# Substitutions in a minibinder against a DUF2849 protein

The surface our binder covers, on a bacterial DUF2849 domain-containing protein, is a largely helical patch of isoleucine and valine, bordered by charged side chains and a loop proline. The 94-residue binder meets it with its fourth and fifth helices. Every structure and binding verdict here comes from computation, not experiment.

Target: MNLITGNDLKTGAVTWWTGDGWSTLIEDAVDAGDDAEAIATREEAARRVNVPYVVEAAPGPDGTPRPSHIKERVRALGPTVRPDLTLKPDDPQAIEQVI

Starting binder: GLEKELKKAFKGEAKSDIEFVKKLKKILKKYLKKMSLKKVLKVFKKQQDKNLSPKYEDLGIYLRIIAKLKNEKDVIDLLDYIIEEVEEAAKANQ

Modelled complex:
């Protein structure tokens, strides 16, 4: 799978390409396939995301994408600016996706 | 030994998050040459639970993740990631 991640321009929050927008939740991320680099370039040029890049991943437990490298798995947990989310670092399910 | 070095590091010897994480990396690399990852991280978790200085509290989640990792490369890569993040935050504040 080829995911796209970057940072929200206003908040700096880690965000993921959903196929039609950007979400702070990695479970909303889609496989952009061979189009991933072109999408990242388009989205940056349109100023909808900051510093986007392509991340290799595989389907994980529950179908949530699991990035190949730990840096991106930890990035998915990162500080979120969505106060209605409970992506807590102590959540056993979220921590299992990292390890 | 490993327990003593980790205890001192967690108790707040280093003045900054960067120096603290660099110290942890050095300690872990030293003892991973001598001991299994499972044994090293068991001691790491124990010392974190008992002795983590409040001044490193902002790193607590990363340290808890490190204690559960299953290979040395992930441990080192995460420590390097933390150092990079703290360094970038310091630049942004200057």
């Amino acid at each position: 799978m080829n995911l796209i991640t970057g940072n929200d321009l206003k908040t700096g929050a880690v965000t993921w390409w959903t196929g039609d927008g950007w979400s702070t939740l990695i479970e909303d991320a889609v496989d952009a396939g061979d189009d991933a680099e072109a999408i990242a370039t388009r989205e940056e040029a349109a100023r909808r995301v900051n510093v986007p890049y392509v991340v290799e991943a595989a389907p994980g437990p529950d179908g949530t994408p699991r990035p190949s490298h730990i840096k991106e798995r930890v990035r998915a947990l990162g500080p979120t600016v969505r106060p209605d989310l409970t992506l807590k670092p102590d959540d056993p399910q979220a921590i299992e996706q990292v390890i | 030994g490993l327990e003593k070095e980790l205890k001192k590091a967690f108790k707040g010897e280093a003045k900054s998050d960067i120096e603290f994480v660099k110290k942890l990396k050095k300690i872990l690399k030293k003892y991973l040459k001598k001991m299994s990852l499972k044994k090293v991280l068991k001691v790491f978790k124990k010392q974190q639970d008992k002795n983590l200085s409040p001044k490193y509290e902002d790193l607590g989640i990363y340290l808890r993740i490190i204690a559960k990792l299953k290979n040395e490369k992930d441990v080192i890569d995460l420590l390097d990631y933390i150092i990079e993040e703290v360094e970038e935050a310091a630049k942004a504040n200057q």

On binder helix 4, Ile61, Tyr62, Ile65 and Lys68 rest against target Pro89, Val74, Val98 and Ile99, respectively, while helix 5 covers target Ile70, Lys71 and Val74. Each mutant is made from, and compared with, the best design so far, which we call the baseline.

## Y62F/D74S/L78F

Modeling suggests that with Y62F/D74S/L78F the binder loses a great deal of affinity. In the baseline, binder Tyr62 and Leu78 touch target Val74, and binder Asp74 forms a salt bridge with target Arg73. The mutant drops a hydroxyl and a charge and adds bulk, but has no reliable placement to tell us which matters.

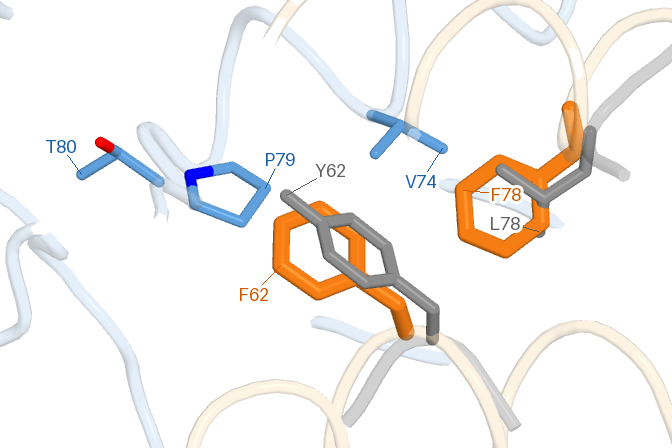
Y62F and L78F near target Val74, Pro79 and Thr80, with old side chains gray, new ones orange and target residues blue. Only one of the repeated predictions is pictured each time, with dashes for its possible hydrogen bonds; a bond that most other predictions lack is treated as absent in the text.

## L69N/D77Q

L69N/D77Q is likely detrimental to predicted binding. Leu69, in a binder loop, lies against target Ile70 and Ile99, whereas binder Asp77 only grazes the target. The new contacts are uncertain, though polar asparagine is plausibly a poor partner for two isoleucines.

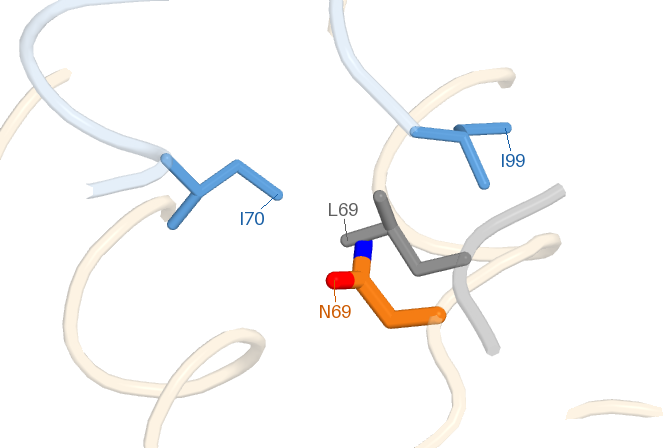
L69N beside target Ile70 and Ile99.

## I65M/D74P/E84L

For the binder carrying I65M/D74P/E84L, modeled association is strongly disfavored. Originally, binder Ile65 meets target Val98, Asp74 pairs with target Arg73, and Glu84 brushes target Lys71. No dependable complex emerges afterward. Proline cannot keep the salt bridge and may disturb helix 5, but its effect is not isolated.

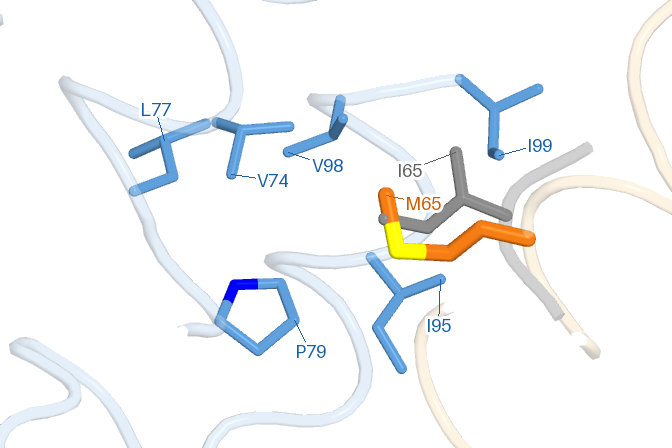
I65M among target Val74, Ile95, Val98 and Ile99.

## Y62E/K68F/L78M

The predicted effect of Y62E/K68F/L78M on binding is strongly negative. It replaces binder Tyr62 and Leu78, both on target Val74, and binder Lys68, on target Ile99. The mutant's position is unresolved; a carboxylate beside the nonpolar valine is one possible cost.

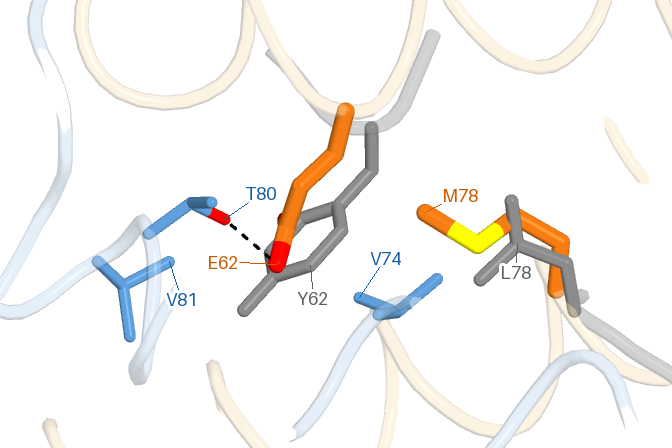
Y62E and L78M with target Val74, Thr80 and Val81.

## I61S/R64K/I65H

With I61S/R64K/I65H, modeling suggests a steep loss of affinity. The binder's two isoleucines, which cover target Pro89 and Val98, become polar, and Arg64, salt-bridged to target Asp90, becomes lysine. Since that charge survives, lost hydrophobic packing seems the likelier cause, although we have no trustworthy structure to check.

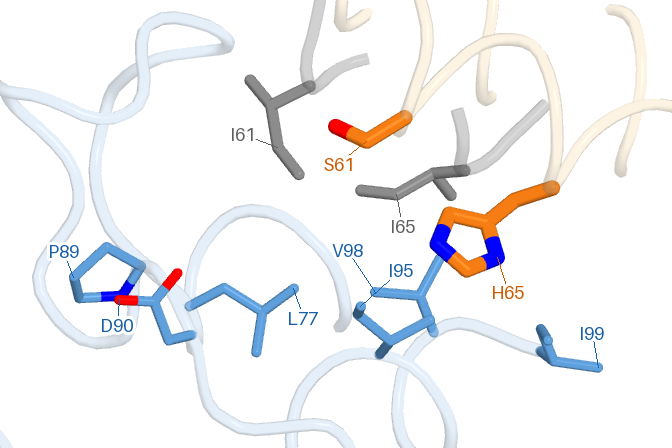
I65H and I61S near target Pro89, Ile95 and Val98.

## R64S/D74M/D77Q

R64S/D74M/D77Q is expected to harm binding. Binder Arg64 and Asp74 pair with target Asp90 and Arg73, and their neutral replacements cannot form those salt bridges. That may explain the result, but the mutant cannot be placed with confidence. Our baseline is still the starting design.

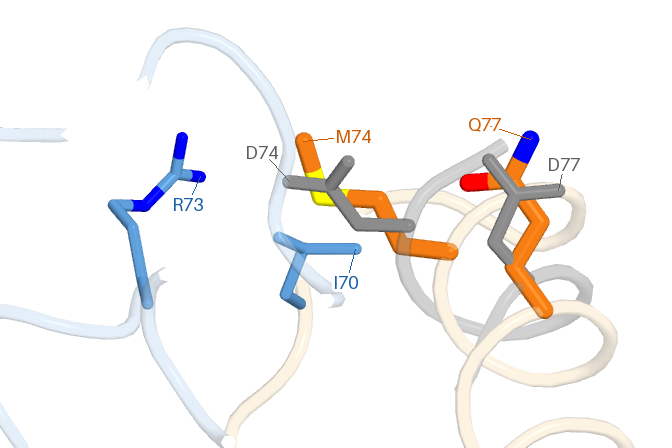
D74M and D77Q beside target Ile70 and Arg73.

## I61F/E85L

For I61F/E85L, computed association is favored over the baseline. Where binder Ile61 meets only target Pro89, phenylalanine also reaches target Leu77 and Ile95. Binder Glu85 has no stable partner, while leucine there settles against target Thr80. Binder Leu78 loses its contact with target Val74, but the added packing, from either substitution or both, apparently outweighs that. We carry both forward.

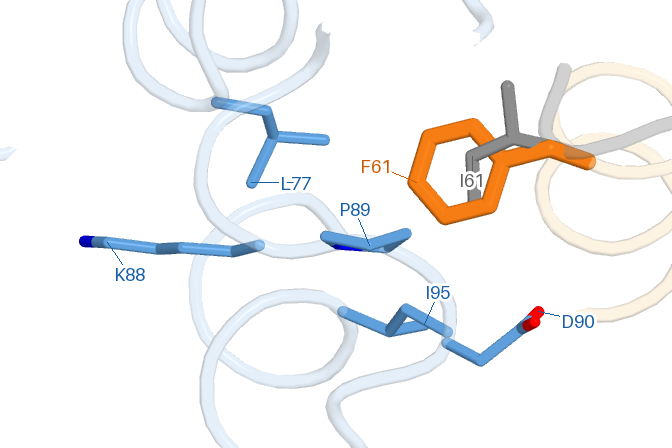
I61F among target Leu77, Pro89 and Ile95.

## Y81L/A89L

The modeled effect of Y81L/A89L on binding is sharply negative. Binder Leu81 keeps the tyrosine's contacts with target Lys71 and Val74 and adds Arg75. Binder Leu89 meets target Val81 and Arg82, where alanine hardly reaches. However, the binder shifts, gaining some contacts while losing those to target Ile99 and the Arg73 salt bridge, perhaps a poor exchange.

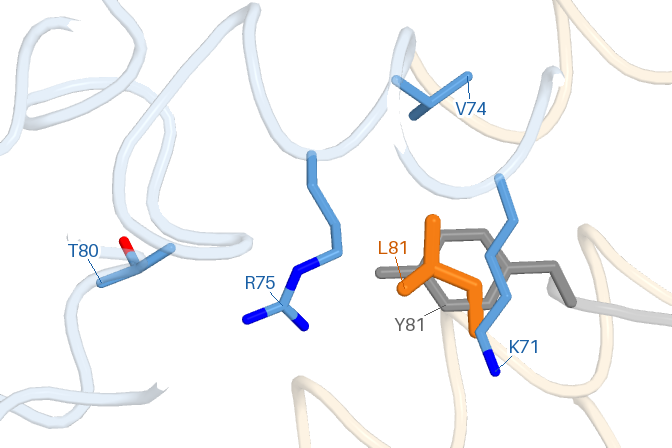
Y81L with target Lys71, Val74 and Arg75.

## Y81L/V86L

Modeling suggests that Y81L/V86L costs the binder affinity. Binder Leu81 again adds target Arg75, and Leu86 reaches target Val81, which the shorter valine does not steadily touch. The binder shifts here too, picking up target Thr11 but giving up target Ile99 and the Arg73 bridge. Neither of these two mutants tests Y81L alone.

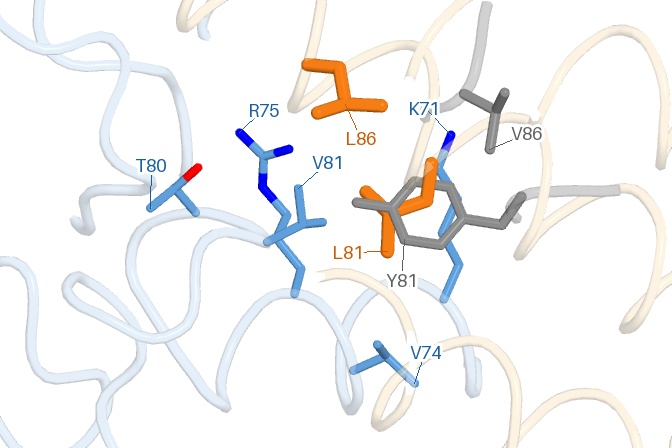
Y81L and V86L near target Lys71, Arg75 and Val81.

## Y81E/L85A

Y81E/L85A is predicted to be highly detrimental to binding. Binder Tyr81 covers target Lys71 and Val74, and binder Leu85 covers target Thr80. Glutamate and alanine offer much less nonpolar surface, which may be why no convincing bound arrangement appears.

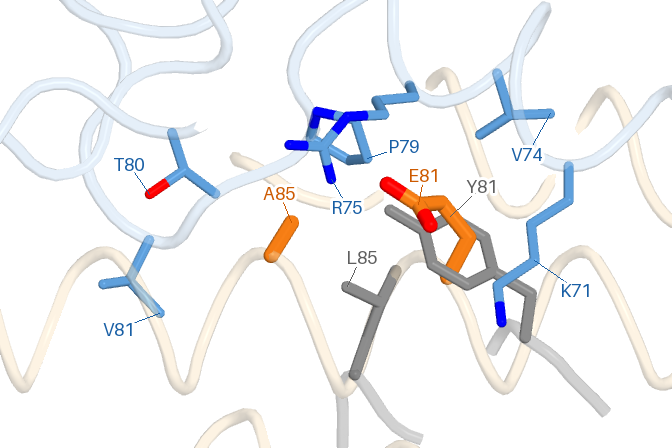
Y81E and L85A with target Lys71, Val74 and Thr80.

## L63F/V86L/A89L

For the binder carrying L63F/V86L/A89L, predicted association is favored. Binder positions 63 and 86 make no lasting target contact before or after. Binder Ala89 only skims target Val81, whereas Leu89 rests on target Arg82, and binder Tyr81 gains target Arg75. The longer leucine may help, though it also appears in an earlier losing mutant, so context seems to matter. All three substitutions join the baseline.

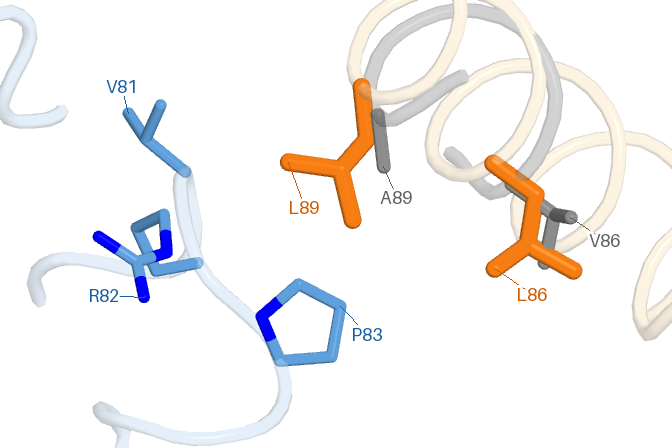
A89L and V86L beside target Val81, Arg82 and Pro83.

## D58L/Y62H

The computed effect of D58L/Y62H on binding is negative. Binder Asp58 sits near the like-charged target Asp84, and leucine touches target Pro83 instead, which looks helpful. But binder His62 meets target Thr80 rather than Val74, the tyrosine's partner. Losing that packing may outweigh the relief from repulsion.

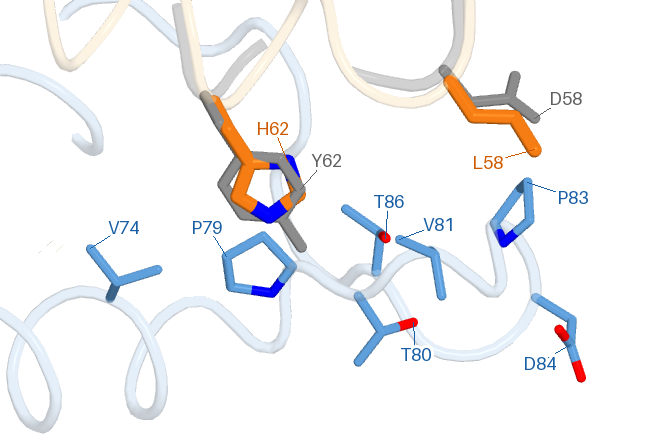
Y62H and D58L near target Val74, Thr80, Pro83 and Asp84.

## D49K/S53G/E84D

Upon D49K/S53G/E84D, modeling suggests, affinity falls. Binder positions 49 and 53 have no persistent target contact in either form. Binder Glu84 forms a salt bridge with target Lys71 in this baseline, and aspartate, one methylene shorter, loses it. Reach may therefore matter as well as charge.

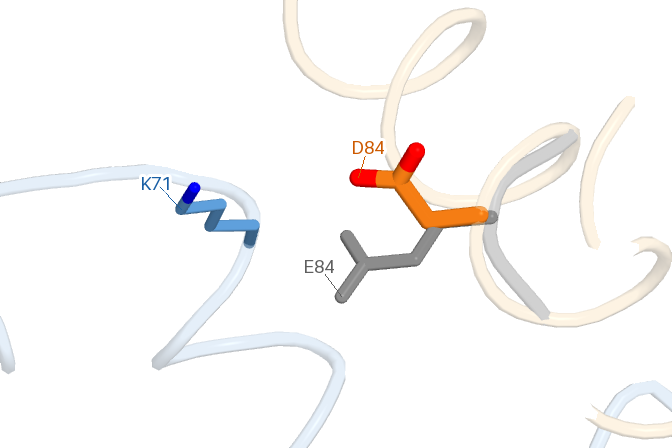
E84D beside target Lys71.

## K73D/D74L/E84Y

K73D/D74L/E84Y is likely very damaging to modeled binding. Binder Lys73 scarcely meets target His69, but binder Asp74 and Glu84 pair with target Arg73 and Lys71. Removing both acids plausibly spoils the match to this basic edge, though the mutant's own contacts remain uncertain.

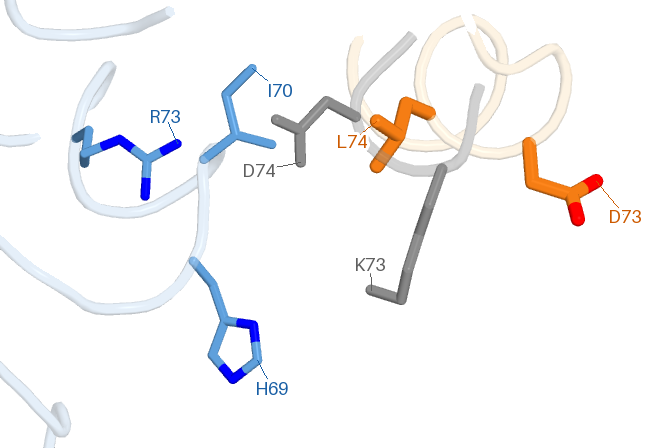
D74L and K73D with target His69, Ile70 and Arg73.

## I65M/K68M/D74W

For I65M/K68M/D74W, computed association is heavily disfavored. The original binder residues lie against target Val98, Ile99 and Ile70, respectively, and Asp74 also bridges to target Arg73. All three replacements are hydrophobic, yet no reliable complex results, suggesting that shape or charge matters here too.

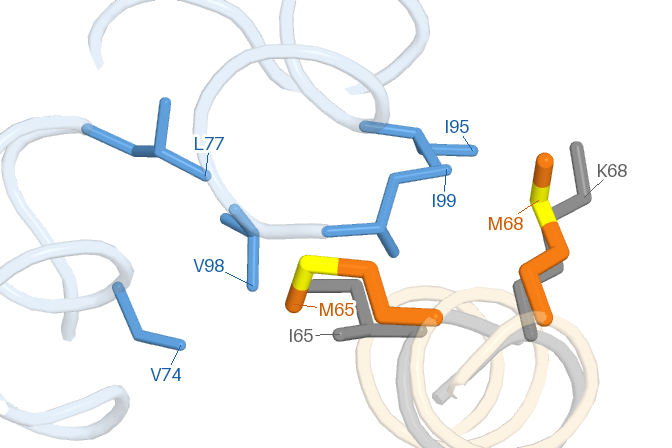
I65M and K68M near target Ile95, Val98 and Ile99.

## K4E/D17L/Y81L

The predicted effect of K4E/D17L/Y81L on binding is strongly positive. Binder position 4 has no regular target contact either way, Leu17 newly grazes target Val81, and Leu81 keeps the tyrosine's partners, target Lys71, Val74 and Arg75.

The binder shifts as a whole: its Asp58 gains a backbone hydrogen bond to target Thr80, and its Asp58 and Leu59 meet target Val81. Binder Leu69 leaves target Ile99, and the bridge to target Arg73 opens. Y81L accompanies losses on an earlier baseline, so its value may depend on the surrounding sequence; the contacts do not single out a cause. All three substitutions are kept.

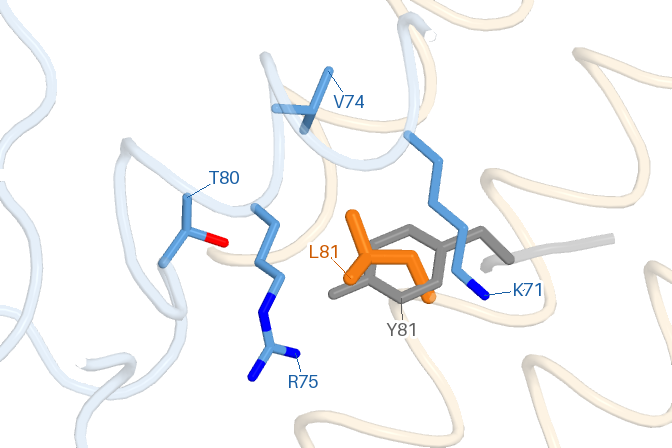
Y81L among target Lys71, Val74, Arg75 and Thr80.

## K4E/D17L/I61F/L63F/Y81L/E85L/V86L/A89L

This combination is the best design overall, with a confidently modeled interface and far better predicted binding than the start.

Final binder: GLEEELKKAFKGEAKSLIEFVKKLKKILKKYLKKMSLKKVLKVFKKQQDKNLSPKYEDLGFYFRIIAKLKNEKDVIDLLDLIIELLEELAKANQ

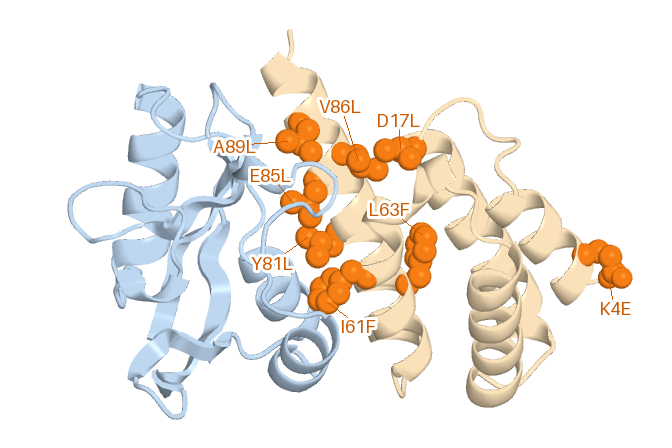
The whole final complex, with the target pale blue, the binder pale orange and side chains that differ from the start as orange spheres.

So what does this target want? The predictions favor a hydrophobic center. On binder helix 4, that means aromatic Phe61 against target Leu77 and Ile95, aliphatic Ile65 against target Val74, Ile95 and Val98, and Tyr62, which covers target Val74 and hydrogen-bonds to the backbone of target Gly78 and Thr80. On helix 5, binder Leu78 and Leu81 cover target Lys71 and Val74, while binder leucines 85, 86 and 89 extend onto target Pro79, Val81 and Arg82.

At the rim, they favor binder Glu84, long enough to reach target Lys71, and keeping binder Lys68 and Asp74. Every mutant replacing Asp74 fares worse, although always alongside other substitutions, and its salt bridge is absent at the end.

With the caution that no substitution is tested alone, the predictions argue against small or strongly polar residues in the central positions, and against trading rim charges wholesale for hydrophobic bulk.